Client: The target is a bacterial nucleotidyltransferase: MNHLEKLVRQYYQWRGYIVRGNVRVGALEQGGWSGELDIVAYHPYSDHLIHLEPSIDTHTWEEREIRFQRKFEAGRRYIHRDIFPWLAETTPLEQVAILVSATRRELGGGRVVSIDEFVDMVKEAVLRCGPLCRSAIPEEYDLLRTLQLALCGYRRVAAGKRESWNLIG

The starting nanobody, numbered sequentially along its chain, is: EVQLVESGGGLVQAGGSLGLSCSASGLTLSKYSVGWYRQAPGKQREFVARIFGSGFTFYADTVKGRFTISRDNAKNTVYLQMNSLKPEDTAVYYCSSRVSRDRDYWGQGTLVTVSS

The two are predicted to dock like this:
């Protein structure tokens, strides 16, 4: 599991989604699988079902279209059957590719967002938590907790209370 | 035309019980998930419980063990049984069903007041 995929999974888990990662779907009679999905998540509070395919690839858009069409078609066919069979079949599925760029906004029937756009959304949510000592993100979300420390600090010190000192490095 | 109508709200003392109903016309509730939400004055609307056609259910942590969501398909009605009520449960309660990516139906709400 790469770093981008781990960040995406932690974000949705932290936001209260039921998350399944790296799942194989559409078992074939002869063995093997019709597809493999990176992230599928459902939020019972908002009734939101989302399928995400994060990638740091440098492929052409034509190469991406072939690959993501297969991934997203497998998602449309098998998520309700294989991943969340208790969902109503009428639950709408949102499908998103998270890529290095978003010069195209559609791919294989899904929406394209850039890594930068996704990370900006994550940062905005983390900023709302404030300093780590006041409302720490749970330890199991170690990437988000580190991001909280970087963006919000551990303890906010009021201006003018610190004396000058030599910082290390 | 789709309509969702909540009923059963009222005034109840802390520790008491109250049953809410959500009836639908123009929509077969058993084909969709149905959720209960509530909104107290000055607060954001919050999730309470959800039921699926499969019978599977979800509850917010604040109501687990006290509230029960259920369905009567013959009456096209979803219920919320609320037991061991607390003043913090005071809110307008709404039922909702999402039928497509861009279409949610909501009732007008029923007021529940829990006095101490």
């Amino acid at each position: 599991m790469n770093h981008l995929e781990k960040l995406v999974r932690q974000y949705y888990q932290w936001r209260g989604y039921i998350v399944r990662g790296n799942v194989r779907v559409g078992a074939l009679e002869q063995g093997g699988w019709s597809g493999e999905l990176d992230i599928v998540a459902y939020h019972p509070y908002s009734d939101h079902l989302i399928h995400l395919e994060p990638s740091i690839d440098t492929h052409t858009w034509e190469e991406r279209e072939i690959r993501f069409q297969r991934k997203f078609e497998a998602g449309r066919r098998y998520i309700h059957r294989d991943i969340f069979p208790w969902l109503a079949e009428t639950t709408p599925l949102e499908q998103v590719a998270i890529l290095v760029s978003a010069t195209r906004r559609e791919l294989g029937g899904g929406r394209v967002v850039s890594i930068d756009e996704f990370v900006d959304m994550v940062k905005e949510a983390v900023l709302r938590c404030g300093p780590l000592c006041r409302s720490a993100i749970p330890e199991e979300y170690d990437l988000l907790r580190t991001l909280q420390l970087a963006l919000c600090g551990y303890r906010r010190v009021a201006a003018g209370k610190r004396e000058s000192w030599n910082l290390i490095g | 035309e789709v309509q969702l109508v909540e009923s059963g709200g009222g005034l109840v003392q802390a520790g008491g019980s109250l049953g809410l109903s959500c009836s639908a016309s123009g929509l077969t509730l058993s084909k969709y998930s149905v959720g209960w939400y509530r909104q107290a004055p000055g607060k954001q609307r919050e999730f309470v419980a959800r039921i699926f056609g499969s019978g599977f259910t979800f509850y917010a942590d604040t109501v687990k063990g006290r509230f029960t969501i259920s369905r009567d398909n013959a009456k096209n009605t979803v219920y919320l049984q609320m037991n061991s009520l607390k003043p913090e449960d005071t809110a307008v309660y709404y039922c909702s069903s999402r039928v497509s990516r861009d279409r949610d139906y909501w009732g007008q709400g029923t007021l529940v007041t829990v006095s101490s």

Consultant: All structures and binding effects discussed here are predicted rather than measured.

Client: Suppose I claim the nanobody mutant F56W with R98G binds better than its parent, the starting design. Agree or disagree?

Consultant: Disagree; it is predicted to bind far worse. In the parent, F56 in CDR2 rests against target W86, and R98 in CDR3 hydrogen-bonds to the backbone of target D47. The mutant has no reliable bound structure. Tryptophan adds bulk, while glycine removes a side chain and loosens the loop, so either could be responsible.

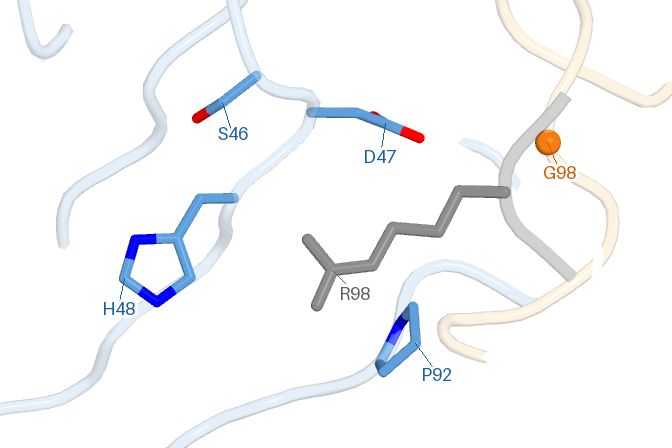
R98G, with the old side chain in gray, the new residue in orange, and target S46, D47, H48 and P92 in blue. Only one of the repeated predictions is pictured each time, with dashes for its possible hydrogen bonds; a bond that most other predictions lack is treated as absent in the text.

Client: What is the expected outcome of F58L relative to the parent?

Consultant: Likely much impaired. F58 in CDR2 lies against target I18, P44 and W86, and with leucine the complex cannot be modelled with confidence. Leucine is still hydrophobic, so the ring's breadth and flat shape probably matter here.

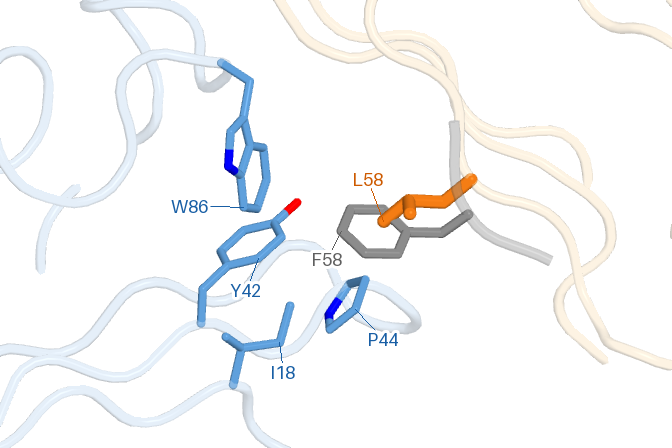
F58L beside target I18, Y42, P44 and W86.

Client: Evaluate R98S: better binder, worse binder, or equivalent?

Consultant: A far worse binder, by prediction, with no dependable placement on the target. Serine can donate a hydrogen bond, but is presumably too short to reach the backbone of target D47 as arginine does. Losing R98 could therefore be enough to explain the earlier double mutant.

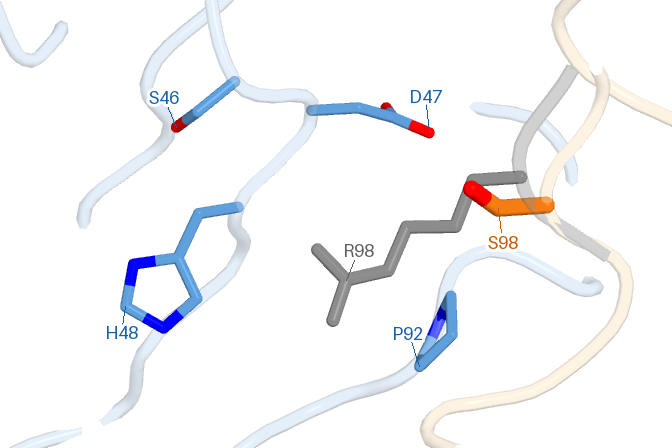
R98S near target S46, D47, H48 and P92.

Client: Claim: F52L binds better than the parent. Agree or disagree?

Consultant: Disagree; predicted binding is about equal. F52 in CDR2 contacts target Y42, W86 and L87. Leucine keeps W86 and L87, while binder F58 picks up the contact with target Y42, which may compensate. With no clear gain, the parent keeps F52.

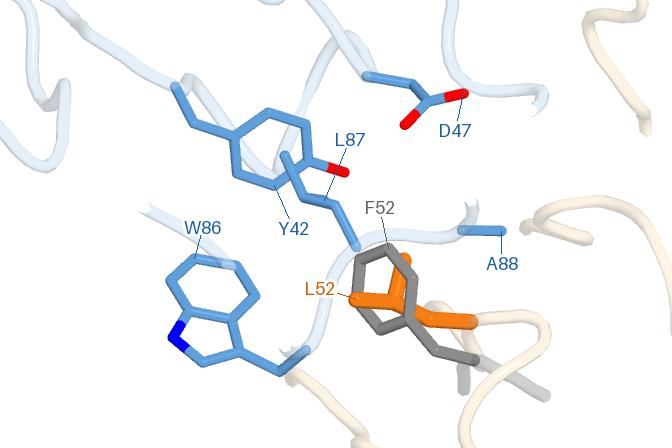
F52L among target Y42, W86 and L87.

Client: What should I expect from F56V together with F58W?

Consultant: Binding is likely much impaired, and no convincing complex emerges. Both of the parent's phenylalanines touch target W86, with F58 also meeting target I18 and P44. Shrinking one while enlarging the other may spoil that shared fit, though this mutant cannot separate their effects.

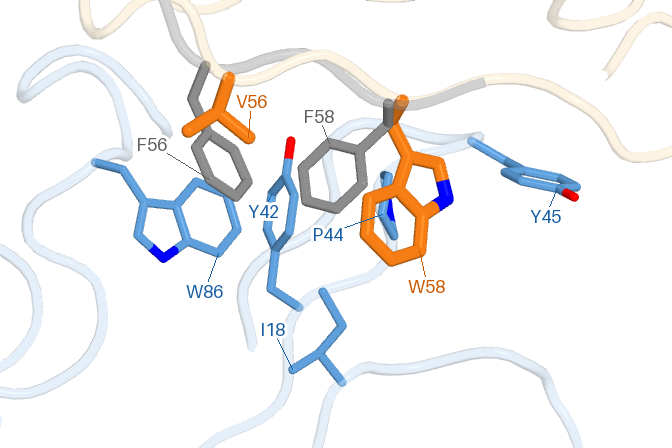
F56V and F58W with target I18, P44 and W86.

Client: Is R101N better, worse, or equivalent?

Consultant: Better, in the prediction. R101 in CDR3 lies against target P92 and hydrogen-bonds to the backbone of target L93. Asparagine keeps that bond and contacts target E94 in place of P92. A shorter, less flexible side chain may cost less to hold still on binding. R101N is carried forward into the new parent.

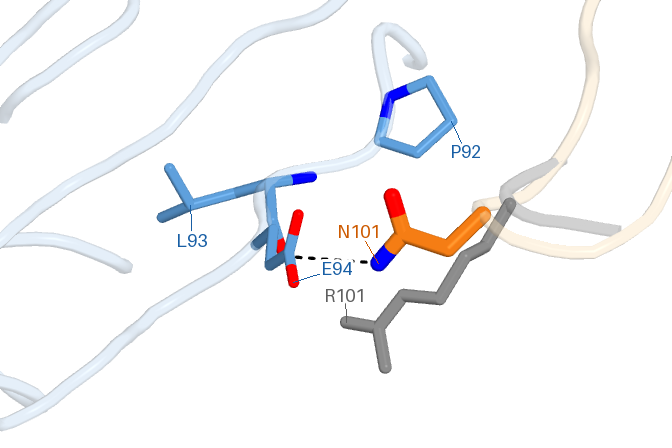
R101N alongside target P92, L93 and E94.

Client: Claim: adding S100F improves on this new parent. Do you agree?

Consultant: No; computed binding is far worse. S100 in CDR3 only grazes target P92, and the mutant has no trustworthy binding arrangement. That faint contact explains little. Perhaps the large ring crowds the interface or reshapes the loop.

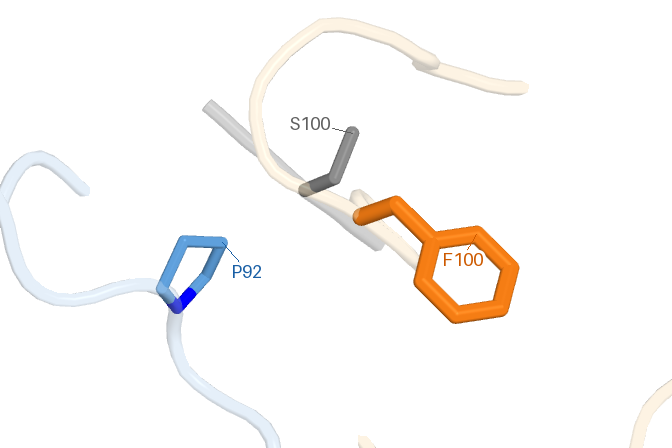
S100F next to target P92.

Client: Give me the expected outcome of F58W on its own.

Consultant: Likely impaired relative to the parent. Tryptophan retains the contacts with target I18 and P44 but loses the one with W86. Since the smaller leucine also fares badly, I infer that this position selects for phenylalanine's shape as well as its hydrophobicity.

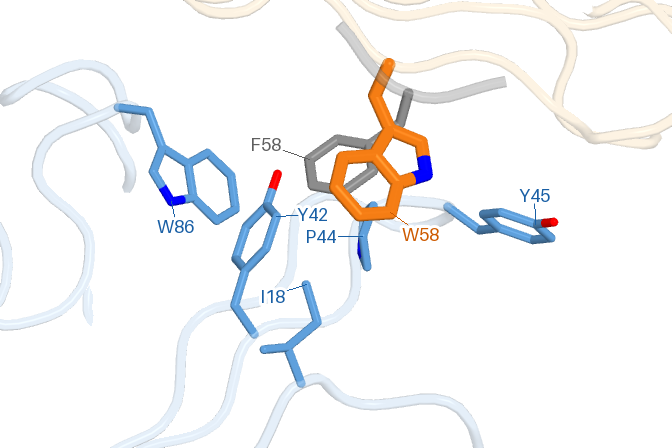
F58W beside target I18, P44 and W86.

Client: How does F52E rate: better, worse, or equivalent?

Consultant: Far worse, as modelled, with no reliable docked position. Glutamate would put a negative charge where phenylalanine meets target Y42, W86 and L87, and burying an unpaired charge is costly. Given that leucine is tolerated, position 52 seems to need hydrophobicity more than aromaticity.

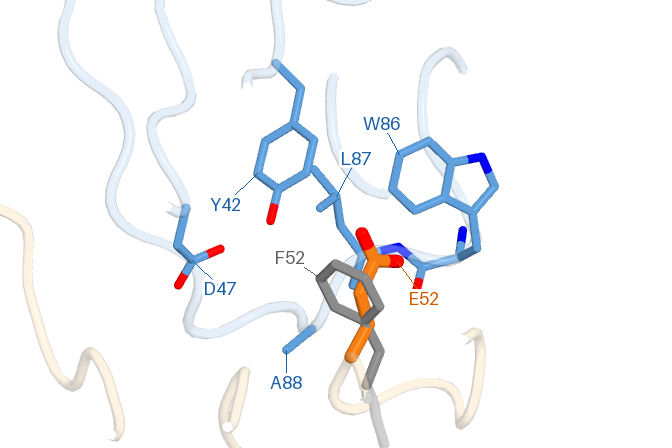
F52E laid onto the parent's pose, with target Y42, D47, W86 and L87.

Client: Claim: R50H is a better binder than the parent. Agree or disagree?

Consultant: Disagree; it is expected to bind far worse. R50 in CDR2 hydrogen-bonds to the backbone of target P44 and lies against target D47, forming a salt bridge with it. Histidine leaves the binding geometry uncertain. Being shorter and mostly neutral, it probably cannot match arginine's reach and polar contacts.

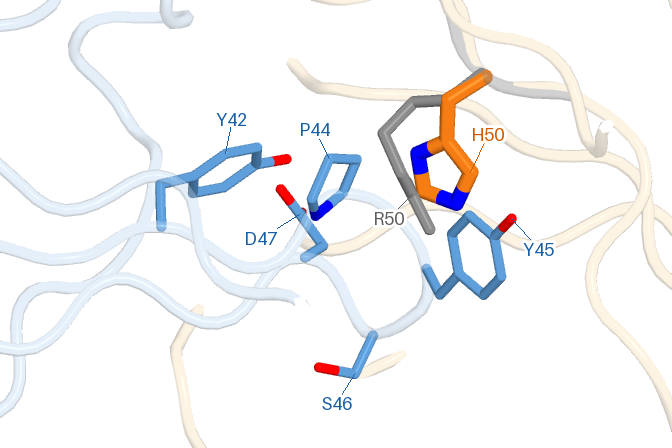
R50H superimposed on the parent's pose, with target P44, Y45 and D47.

Client: What is the expectation for S54T with F56L?

Consultant: Likely impaired binding. In CDR2, T54 touches target W86 and hydrogen-bonds to its backbone just as serine does, and L56 touches W86 as phenylalanine does. The contacts therefore do not explain the decline, and neither mutation can be singled out.

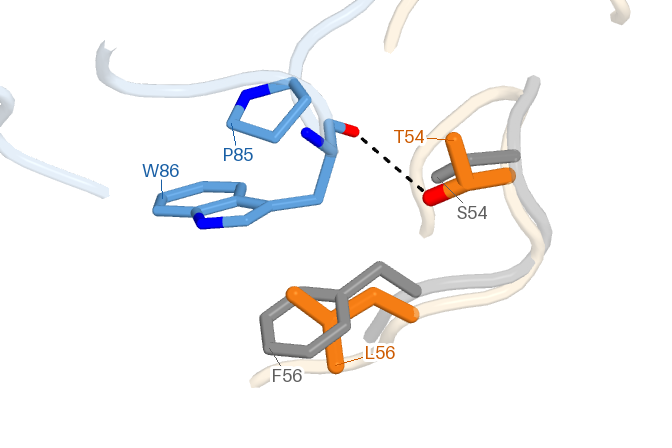
S54T and F56L near target P85 and W86.

Client: Evaluate K31P: better, worse, or equivalent?

Consultant: A worse binder, according to the prediction. Position 31 in CDR1 makes a backbone hydrogen bond to target T90 with either residue, so no lost contact accounts for this. Proline restricts backbone geometry and might strain the loop.

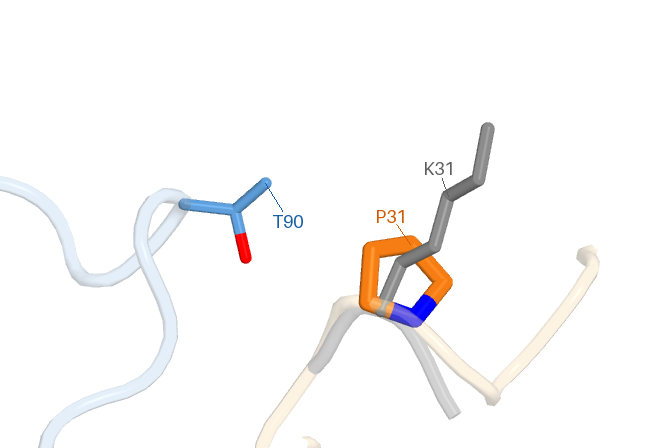
K31P next to target T90.

Client: Suppose I say R50Y with F52L beats the parent. Do you agree?

Consultant: I disagree; predicted binding is far worse, without a credible complex. F52L alone is about neutral in the starting design, so suspicion falls on R50Y. A rigid, uncharged ring seems a poor substitute for arginine against target D47 and the P44 backbone.

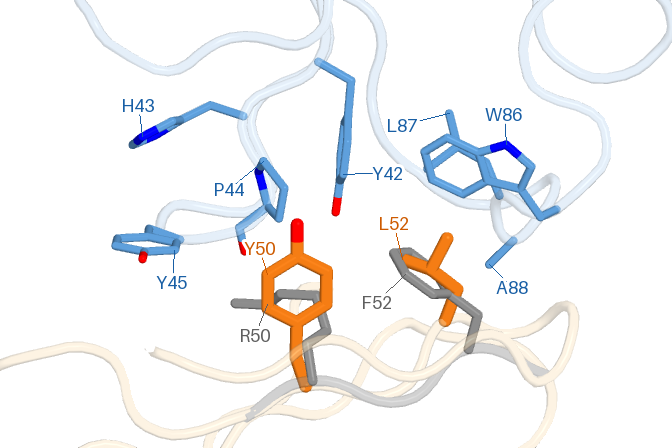
R50Y and F52L laid onto the parent's pose, with target Y42, P44, Y45, W86 and L87.

Client: Report the expected outcome of S33K with S54Y.

Consultant: Likely much weaker binding. S33 in CDR1 hydrogen-bonds to target D47, and binder S54 sits against target W86, bonding to its backbone. The mutant cannot be placed reliably. Although lysine could pair with aspartate, both replacements are much larger than serine, and either may crowd the interface.

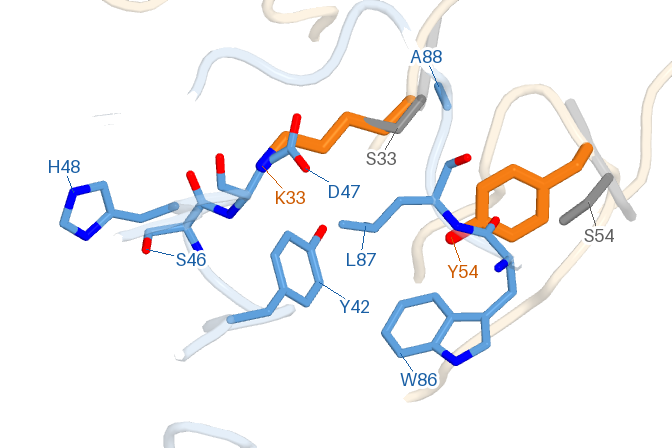
S33K and S54Y overlaid on the parent's pose, with target D47, W86, L87 and A88.

Client: Is N101L with R103L better, worse, or equivalent?

Consultant: A better binder, as computed. L101 gives up asparagine's hydrogen bond to the target L93 backbone and instead nestles along target P92, L93 and E94, a stretch whose nonpolar atoms plausibly suit leucine. Binder R98 also gains a hydrogen bond to the backbone of target S46. Position 103, also in CDR3, has no persistent target contact before or after, but an indirect contribution remains possible, so the gain belongs to the pair. Both mutations join the parent.

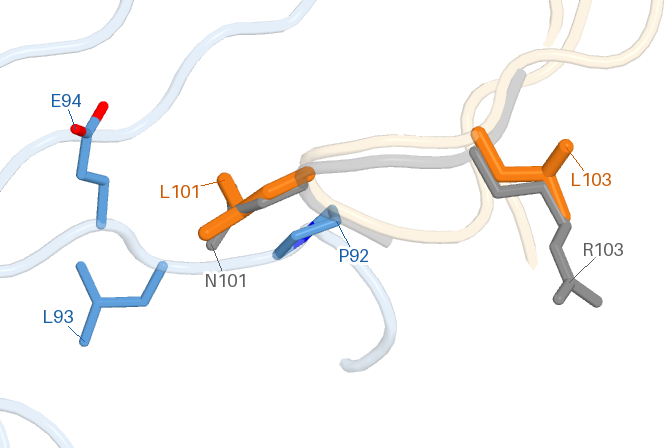
N101L and R103L with target P92, L93 and E94.

Client: Claim: R50W with R98Y binds better than that parent. Agree or disagree?

Consultant: Disagree; it is modelled as far worse, with no well-defined bound state. The parent's arginines both contact target D47, with R50 bonding to the target backbone at P44, and R98 at S46 and D47. Bulky aromatics probably cannot reproduce those bonds, which fits the other replacements at both positions.

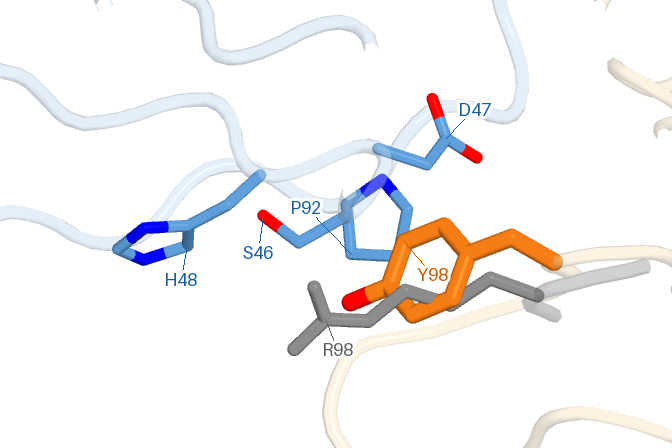
R98Y laid onto the parent's pose, with target S46, D47, H48 and P92.

Client: What outcome is expected for S33N?

Consultant: Likely improved binding. Serine hydrogen-bonds to target D47. Asparagine keeps that bond, presses against D47, and also bonds to target T91 and the A88 backbone. Its slightly longer amide, both donor and acceptor, seems well suited to bridging these parts of the target.

The neighbors adjust too. Binder R50 loses its salt bridge to target D47 but gains a hydrogen bond to the target Y45 backbone. Binder S54 adds a backbone-to-backbone bond with target W86, and binder F58 trades target I18 and W86 for Y45. So neither the salt bridge nor those F58 contacts appear indispensable. S33N is carried forward.

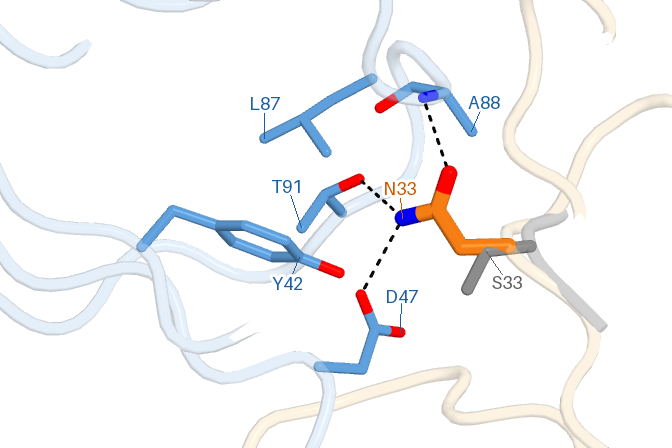
S33N among target D47, A88 and T91.

Client: Evaluate L101P: better binder, worse binder, or equivalent?

Consultant: Worse, by prediction. Proline keeps the contact with target P92 but loses those with L93 and E94. Its compact ring probably cannot extend along that stretch, and it also lacks the bond to target L93 that arginine and asparagine make. L101 stays.

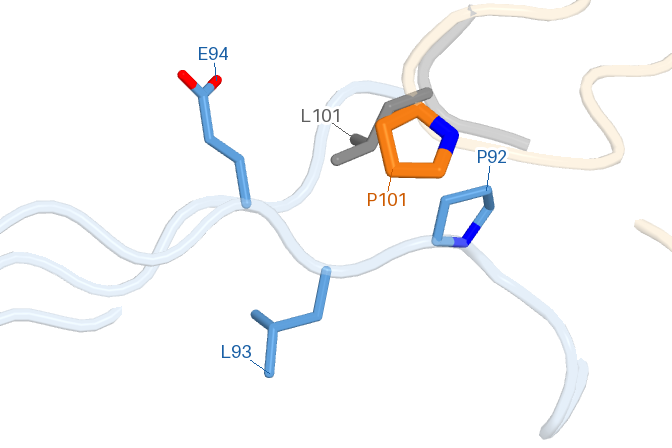
L101P alongside target P92, L93 and E94.

Client: Which design comes out best overall?

Consultant: The one carrying S33N, R101L and R103L relative to the start. It is predicted to bind far better than the starting nanobody, and its interface is modelled with confidence. Its sequence is: EVQLVESGGGLVQAGGSLGLSCSASGLTLSKYNVGWYRQAPGKQREFVARIFGSGFTFYADTVKGRFTISRDNAKNTVYLQMNSLKPEDTAVYYCSSRVSLDLDYWGQGTLVTVSS

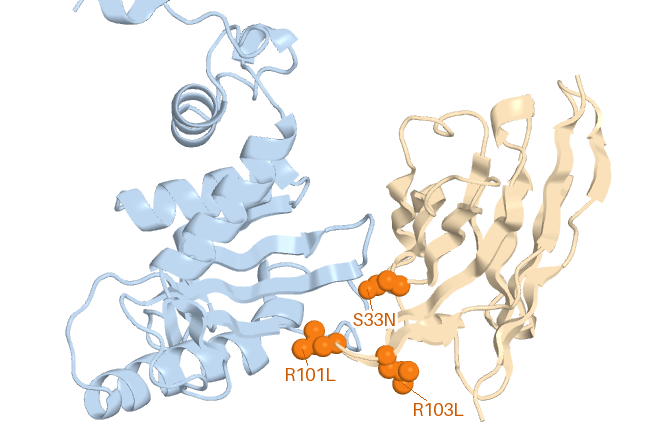
The whole final complex, with the target in pale blue, the binder in pale orange, and the side chains changed by S33N, R101L and R103L as orange spheres.

Client: What does this target want from a binder?

Consultant: The predictions favor a polar network around target D47 and the nearby backbone. That means long hydrogen-bond donors, the arginines at binder positions 50 and 98, and a compact amide at 33 that also reaches target A88 and T91.

Beside it, they favor hydrophobic cover. Binder F52 and F56 lie against target W86, with leucine tolerated at 52, while the small S54 bonds to the W86 backbone. Phenylalanine is the preferred residue tried at binder 58, ending up against target P44 and Y45. In CDR3, L101, introduced together with L103, covers target P92 through E94. Framework Y37 and F47 meet target Y45, and binder Y32 meets target T90, but these positions are untested.

The predictions argue against replacing either arginine, putting a negative charge at 52, resizing 58, placing proline at 31 or 101, and adding large side chains at 100 or at 33 and 54 together.